# Designing a minibinder against a class B acid phosphatase

How can a small helical protein grip a surface where greasy side chains, charged groups and exposed loop backbone lie close together? That is the problem posed by this site on a class B acid phosphatase from Pseudomonadota. A structure prediction model supplies all structures and binding outcomes here; none is measured.

Target sequence: MKVWSILAAALSLAVTMPAMAEEAKNLNPGISTDELMHTAPVHWVSIDQIEASLEGQAPMVVGFDVDDTLLFSSACFYHGREKYSPGSEDYLKNIEFWKEVNDGCDEYSIPKQVGRKLIDLHQRRGDDIYFITGRTATEGEKLSGILEKTFGIKKMHPVVFTQGSDAKTSFMREHAIKIYYGDADSDMRSALEVDARPIRVLRAPNSTYLPLPKNGSFGEEVIIDSAY

Starting binder, 89 residues: KKPLDYDEVIRDLEAKIGVYNKNPKKILKFVDELMKKYVAQSVDPKATKLVFKRLKIQAKLLIAQGFTGEEIIISLIDLVFIFKAHAEQ

Backbone model:
Amino acid sequence: MKVWSILAAALSLAVTMPAMAEEAKNLNPGISTDELMHTAPVHWVSIDQIEASLEGQAPMVVGFDVDDTLLFSSACFYHGREKYSPGSEDYLKNIEFWKEVNDGCDEYSIPKQVGRKLIDLHQRRGDDIYFITGRTATEGEKLSGILEKTFGIKKMHPVVFTQGSDAKTSFMREHAIKIYYGDADSDMRSALEVDARPIRVLRAPNSTYLPLPKNGSFGEEVIIDSAY
Amino acid sequence: KKPLDYDEVIRDLEAKIGVYNKNPKKILKFVDELMKKYVAQSVDPKATKLVFKRLKIQAKLLIAQGFTGEEIIISLIDLVFIFKAHAEQ
Repeated sequence: MKVWSILAAALSLAVTMPAMAEEAKNLNPGISTDELMHTAPVHWVSIDQIEASLEGQAPMVVGFDVDDTLLFSSACFYHGREKYSPGSEDYLKNIEFWKEVNDGCDEYSIPKQVGRKLIDLHQRRGDDIYFITGRTATEGEKLSGILEKTFGIKKMHPVVFTQGSDAKTSFMREHAIKIYYGDADSDMRSALEVDARPIRVLRAPNSTYLPLPKNGSFGEEVIIDSAY
Repeated sequence: KKPLDYDEVIRDLEAKIGVYNKNPKKILKFVDELMKKYVAQSVDPKATKLVFKRLKIQAKLLIAQGFTGEEIIISLIDLVFIFKAHAEQ
């Protein structure tokens, strides 16, 4: 396999970020990674490339994680940690935190541009869209309504609340999800376990969910410029 | 048993370049055969299985887009190089 401009773009990205990001958009499944063995190679894709890969295919079922995928929600989680368990992660096991965050805190989260573009793409295709979160379910949750309004979702399914990746895989199988979008390693693993196409959305580097994942470690497609 | 030998997987794939041009869908069965072989040898069968599940997803995607069997096999080889690079970090 010949070394293409993708190699030169990847190396230039370390030096001139915007130019390398645009050159990395030119992903070719047949491009050799031999010259990229010095860095963790990533199968970069643009949203236009994802759309092109689906051209001519019948409508399908797709799924999205919510936190750090569609919503930059760190403000709500930081507030919850400082209120319910300063210095620890115990707030994540506290139902009162979940009642508070699910009762409208998502109005203060920042919708990600990648989420708007992906949801628009899949709605234009007539795809059926599910949202699956690891959050603890609470009665009267407002996340579903906030997502519907924020992203202009025409056929809203209530958000599927789970507690971990095994529960996500059950829902993914039940709904025959073909593509799963997420920022976390567990999202990529869950997608592979159910034979769904794993596509990584970059976690913003200022997320309170650290450390940042090793993008590409499951051979997944990673959306360029998707941190925002 | 041993860790997944990515170079051996690459050689198995290279041996099949051009073989499936008349019926690219047969690559799916070939990937399943590779999965059985390497999972049986692996110290980490779950992680090994995910590698071959990813290869099968790639093959299905490229078959649906009308790529030739040769192009599909080359793409699978490139994915194995990605897995190899991550394993060596």

Every mutation is in the binder, and each mutant is made from and compared with the working design, the best one so far.

## 1. Ser75 to Met

Does Ser75 to Met weaken or strengthen predicted binding?

Result: It weakens it greatly. Ser75, in helix 4, rests against target Pro29 and hydrogen-bonds to its backbone. Methionine is bulkier and lacks the hydroxyl, which may explain why the mutant cannot be placed reliably.

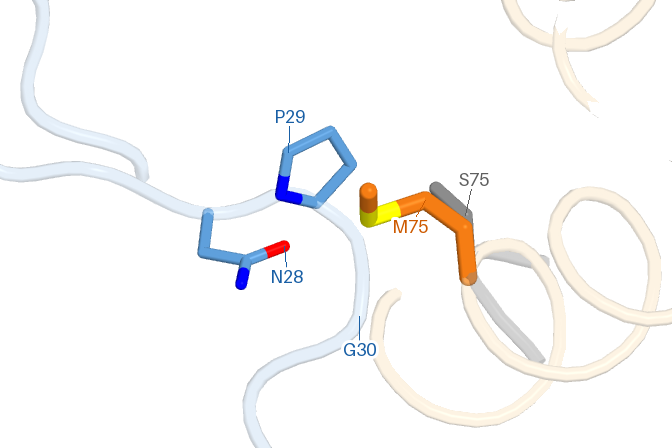
Ser75 to Met on the earlier pose near target Pro29, with the old side chain gray, the new one orange and target residues blue. In every panel, a dashed line is a polar contact in that particular model; some don't hold up in repeat predictions, and the text doesn't count them.

## 2. Lys53 to Met

What consequence does Lys53 to Met have for predicted binding?

Result: Binding becomes much weaker. Lys53, in helix 3, forms a salt bridge with target Asp195. The methionine instead meets target Tyr108 in a different pose, so the lost bridge cannot be judged alone.

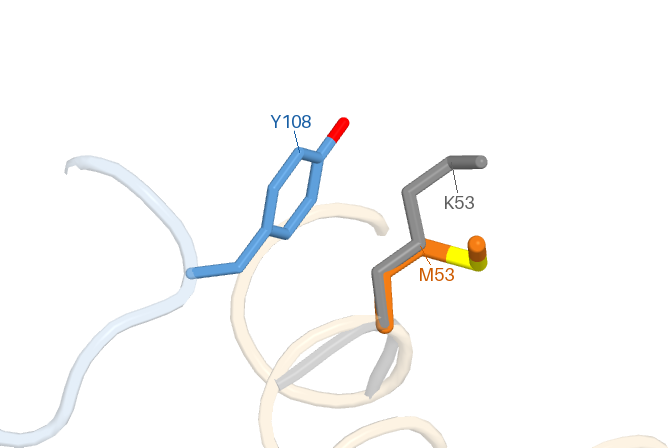
Lys53 to Met beside target Tyr108, with the old binder laid onto the new pose.

## 3. Gln65 to Asn and Glu88 to Arg

Would this double mutant be expected to bind more weakly or more strongly?

Result: Far more weakly, most likely. Gln65, in helix 3, leans on target Ser53, while Glu88, in helix 4, has no lasting contact. No dependable pose emerges, and either the shorter amide or the reversed charge could be responsible.

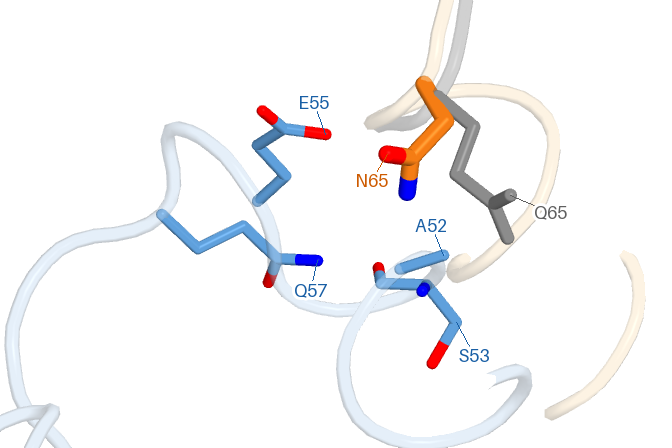
Gln65 to Asn on the earlier pose, near target Ser53 and Gln57.

## 4. Gln58 to Glu

Could Gln58 to Glu boost predicted affinity?

Result: Yes, it likely does, and the mutation is kept. The pose shifts, but neither residue at this helix 3 position holds a consistent contact with the target, so the contacts leave the gain unexplained.

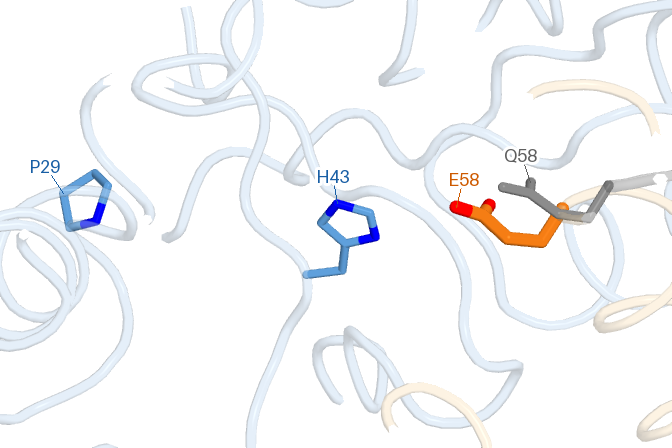
Gln58 to Glu, with target Pro29 and His43.

## 5. Arg54 to Ile

How would you summarise the predicted effect of Arg54 to Ile?

Result: Greatly reduced binding. Arg54, in helix 3, lies against target Leu192, Pro198 and Gly219 and hydrogen-bonds to the Gly219 backbone. Isoleucine has neither its reach nor its polar tip, a plausible reason why no reliable pose is found.

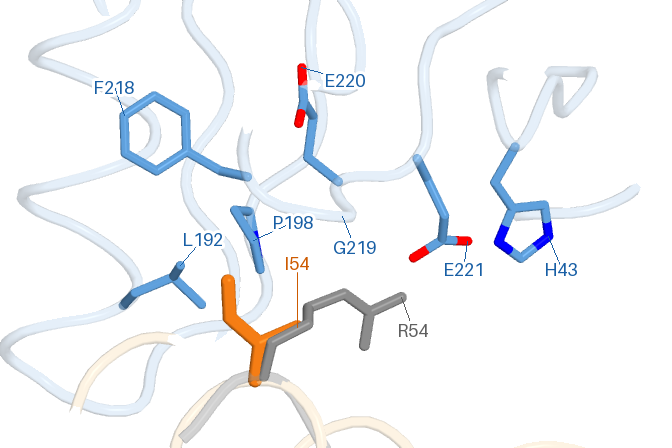
Arg54 to Ile on the earlier pose, near target Leu192, Pro198 and Gly219.

## 6. Ala64 to Ser

Does Ala64 to Ser weaken or strengthen modelled binding?

Result: Neither; it is about steady, and alanine stays. The backbone of Ala64, in helix 3, hydrogen-bonds to target Gln57, which serine only grazes. The pose shifts and binder Arg54 leaves target Pro198, apparently at little net cost.

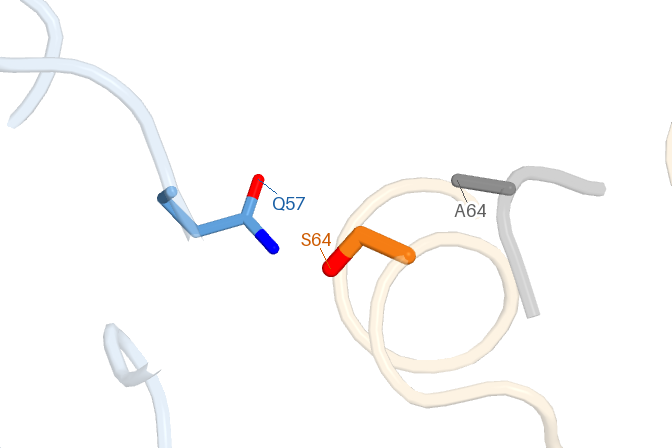
Ala64 to Ser beside target Gln57.

## 7. Leu61 to Asn

What does Leu61 to Asn do to predicted binding?

Result: Binding becomes stronger, and the mutation joins the working design. Leu61, in helix 3, presses against target Arg197; asparagine only brushes that residue and target Ser53.

As the pose shifts, binder Ile57 gains target Pro198, binder Ala64 loses its hydrogen bond, and binder Glu58 nears the like-charged target Glu221. A polar amide may suit the charged neighbourhood better than leucine, though the repositioning could also matter.

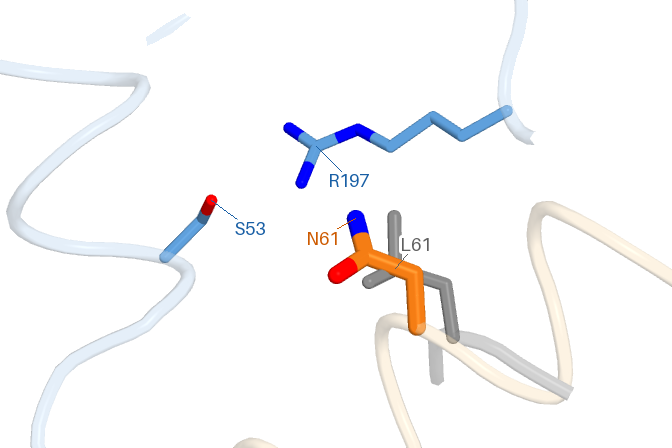
Leu61 to Asn, with target Ser53 and Arg197.

## 8. Arg54 to Tyr and His86 to Tyr

Would this double mutant be predicted to bind more weakly or more strongly?

Result: Much more weakly, with no trustworthy pose. Arg54's hydrogen bond to target Gly219 is again at stake. His86, in helix 4, sits against target Ala40, Gly216 and Ser217 and hydrogen-bonds to the backbones of target Pro41 and Gly216. Tyrosine could disrupt either anchor, and the effects cannot be separated.

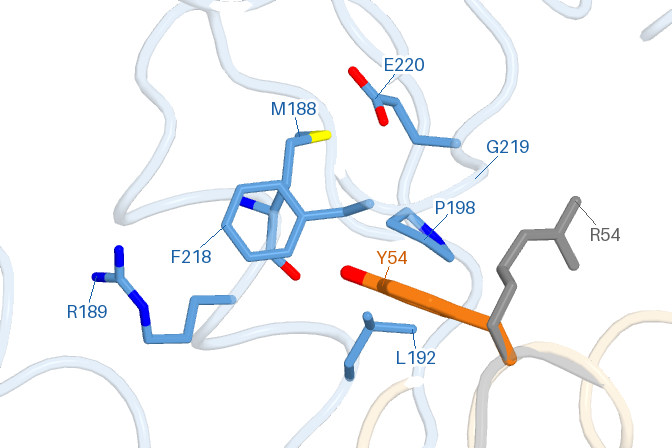
Arg54 to Tyr on the earlier pose, near target Leu192, Pro198 and Gly219.

## 9. Arg54 to Gln

Could Arg54 to Gln boost predicted affinity?

Result: No, it likely reduces it sharply. Glutamine can donate hydrogen bonds, but it is shorter and neutral, and the mutant finds no convincing placement. Polarity alone seems insufficient beside target Gly219.

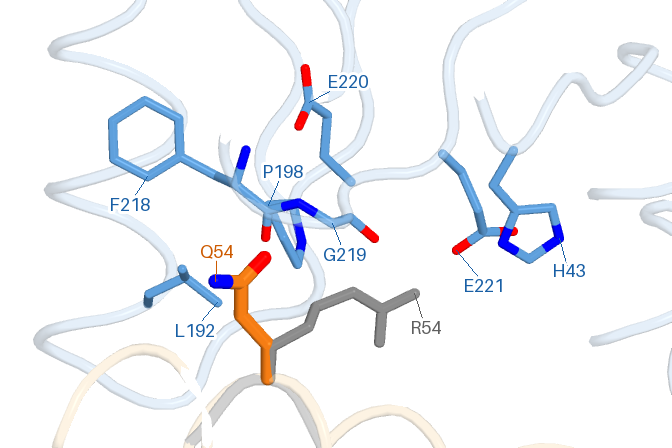
Arg54 to Gln on the earlier pose, near target Pro198 and Gly219.

## 10. Lys53 to Leu and Ile74 to Glu

What is the predicted effect of this pair, in brief?

Result: Enhanced binding, and both mutations are carried forward. Position 53 trades its salt bridge with target Asp195 for nonpolar contact with target Leu192. In helix 4, Ile74 has no regular partner, and glutamate just skims target Lys2.

The pose shifts: binder Leu50 gains target Arg189 and Phe218, binder Lys60 reaches target Asp195, and binder Ile57 loses target Pro198. Neither mutation can take sole credit, and methionine's earlier showing warns against assuming that any greasy residue suits position 53.

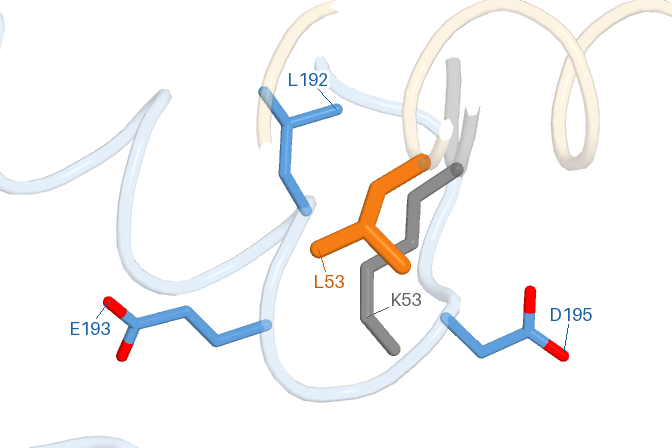
Lys53 to Leu, with target Leu192, Glu193 and Asp195.

## 11. Leu79 to Glu and Phe83 to Ile

Does this pair weaken or strengthen predicted binding?

Result: It weakens it severely, leaving the pose uncertain. In helix 4, Leu79 covers target Gly219, and Phe83 covers target Phe218 and Gly219. Adding a charge, removing the aromatic ring, or both may spoil the close fit against this loop.

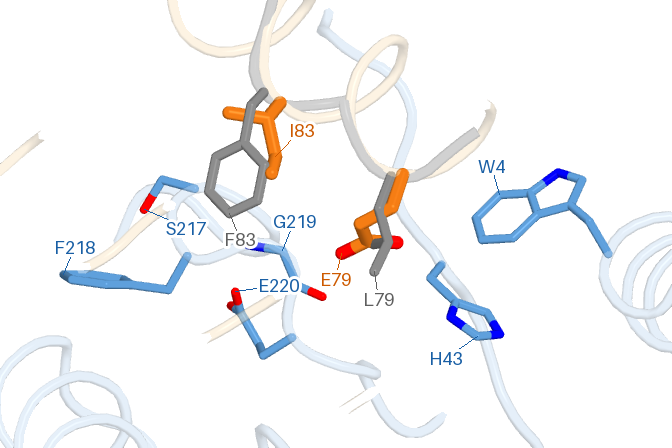
Leu79 to Glu and Phe83 to Ile on the earlier pose, near target Phe218 and Gly219.

## 12. Lys60 to Glu and Asp78 to Ser

What consequence does this pair have for computed binding?

Result: Binding becomes far weaker. Lys60, in helix 3, forms a salt bridge with target Asp195; glutamate loses that contact, and the pose shifts. Position 78, in helix 4, has no stable partner before or after. Charge repulsion is a plausible cause, but it is not tested alone.

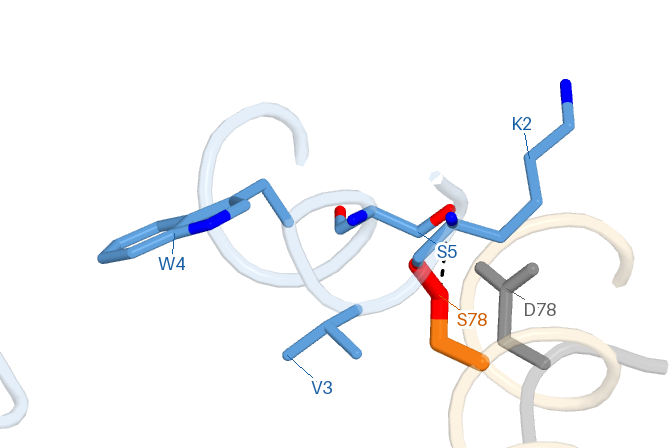
Asp78 to Ser, with target Lys2, Val3, Trp4 and Ser5.

## 13. Asn61 to Gln

Would the Asn61 to Gln mutant be expected to bind more weakly or more strongly?

Result: Probably neither, so asparagine stays. In the working design, Asn61 rests against target Arg197. The longer glutamine keeps that contact and adds a hydrogen bond, yet brings no clear benefit.

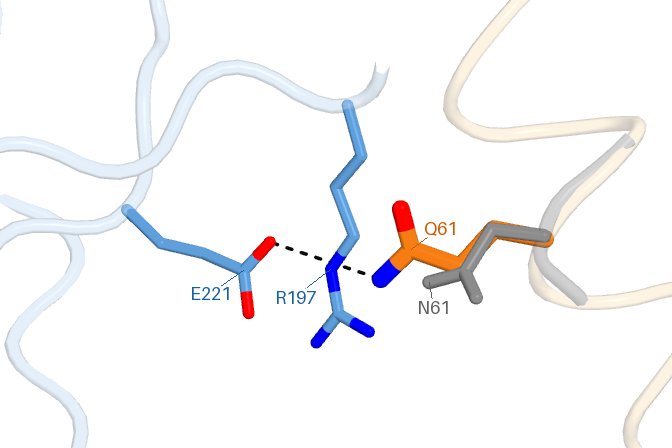
Asn61 to Gln, with target Arg197 and Glu221.

## 14. Phe67 to Ile

Could Phe67 to Ile boost modelled affinity?

Result: No, binding likely stays level, and phenylalanine remains. Neither side chain at this loop position engages the target consistently, so the ring appears dispensable.

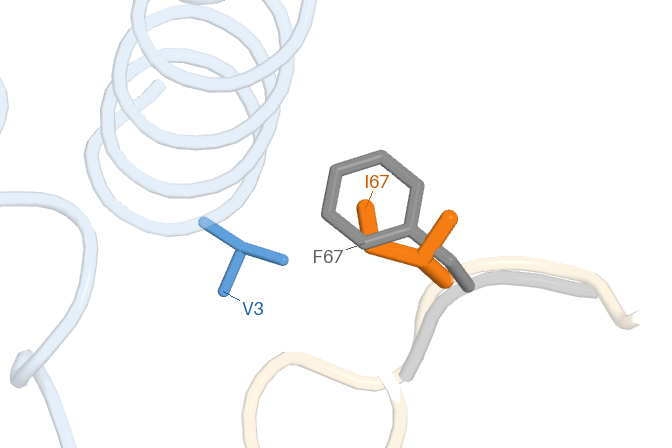
Phe67 to Ile, with target Val3.

## 15. Ile57 to Thr and Phe67 to Asn

How would you sum up this double mutant's predicted effect?

Result: Reduced binding. Ile57, in helix 3, nestles against target Leu192, Asp195, Ala196 and Arg197; the smaller, polar threonine keeps only Asp195. Position 67 still has no target partner. Lost packing is a reasonable explanation, although the loop mutation may contribute.

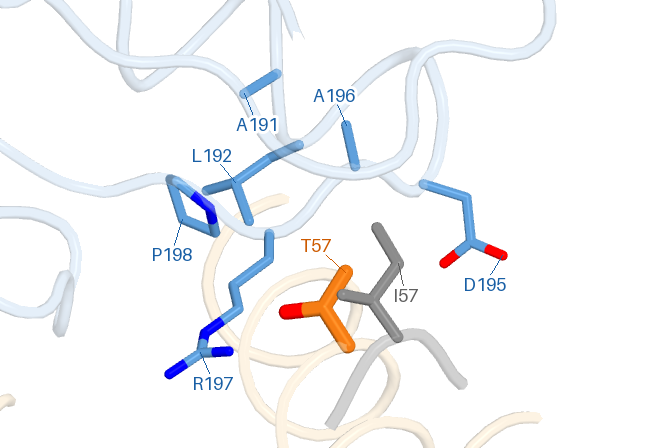
Ile57 to Thr, with target Leu192, Asp195, Ala196 and Arg197.

## 16. Phe67 to Leu

Does Phe67 to Leu weaken or strengthen predicted binding?

Result: Neither, and the working design stands. Like phenylalanine and isoleucine, leucine makes no persistent target contact, suggesting that this loop position accepts various nonpolar shapes.

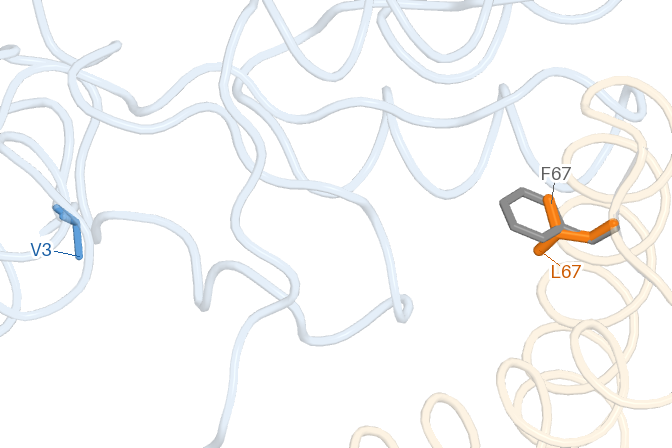
Phe67 to Leu, with target Val3.

## 17. Glu74 to Tyr

What does Glu74 to Tyr do to predicted binding?

Result: Binding becomes weaker. Glutamate skims target Lys2, whereas tyrosine grazes target Ser5. Attraction to the lysine may help, but such faint contacts explain little.

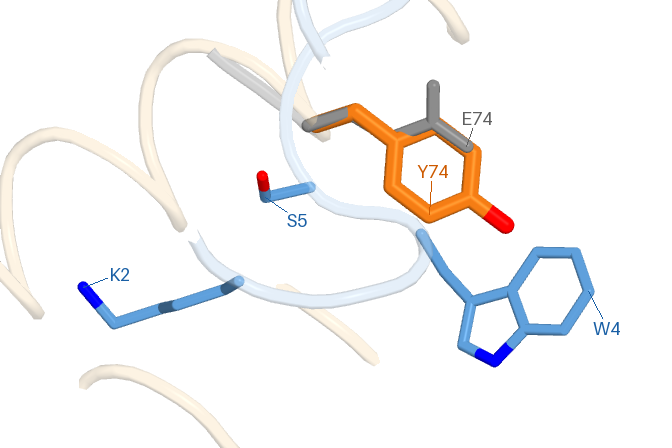
Glu74 to Tyr, with target Lys2, Trp4 and Ser5.

## 18. Arg54 to Lys

Would the Arg54 to Lys mutant be predicted to bind more weakly or more strongly?

Result: Far more weakly, most likely. Lysine keeps the positive charge, yet it too yields no reliable pose. Every replacement tried suggests that arginine's long reach and flat guanidinium group are needed to span target Leu192 and Pro198 while bonding to Gly219.

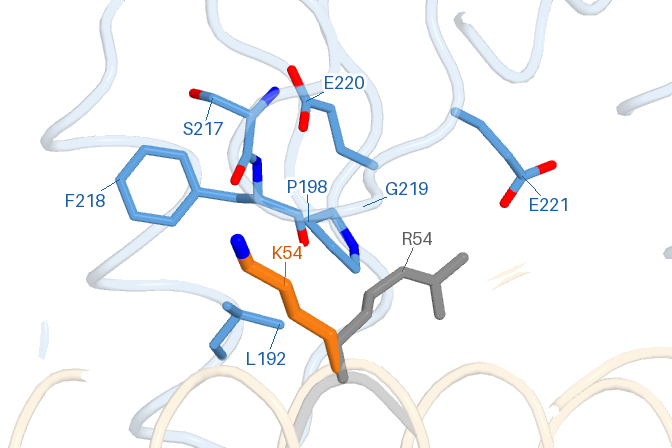
Arg54 to Lys on the earlier pose, near target Leu192, Pro198 and Gly219.

## What this target wants

The best design is mutant 10, carrying Lys53 to Leu, Gln58 to Glu, Leu61 to Asn and Ile74 to Glu. It is predicted to bind far better than the start, with a confidently modelled interface.

Final sequence: KKPLDYDEVIRDLEAKIGVYNKNPKKILKFVDELMKKYVAQSVDPKATKLVFLRLKIEAKNLIAQGFTGEEIIESLIDLVFIFKAHAEQ

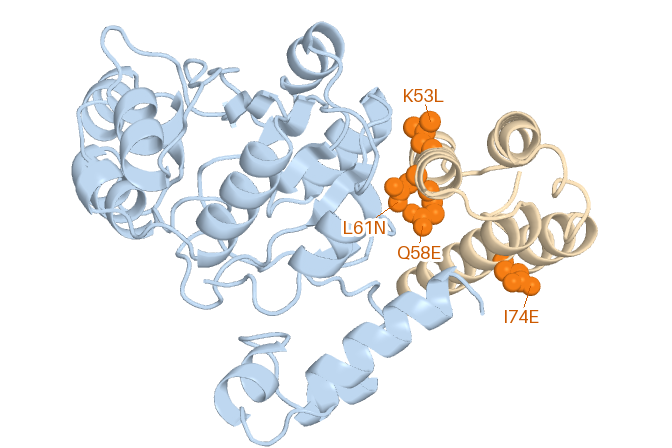
The whole final complex, with the target pale blue, the binder pale orange and side chains that differ from the start as orange spheres.

On binder helix 3, the predictions most clearly favor Arg54, hydrogen-bonded to the backbone of target Gly219. They also favor nonpolar Leu50, Leu53 and Ile57 around target Leu192, positive Lys60 opposite target Asp195, and an amide at position 61 beside target Arg197. Binder Glu58 is preferred to glutamine despite lying near target Glu221.

On helix 4, the favored design lays Leu79 and aromatic Phe83 against the target's Phe218–Gly219 stretch, while His86 bonds to the backbones of target Pro41 and Gly216. The evidence for positions 53, 57, 60, 79, 83 and 86 rests largely on paired mutations, and Leu50 is never varied.

The predictions argue against replacing binder Arg54, even with lysine, and against methionine at 53 or 75 and tyrosine at 74. More tentatively, they discourage negative charge at 60 or 79 and smaller side chains at 57 or 83.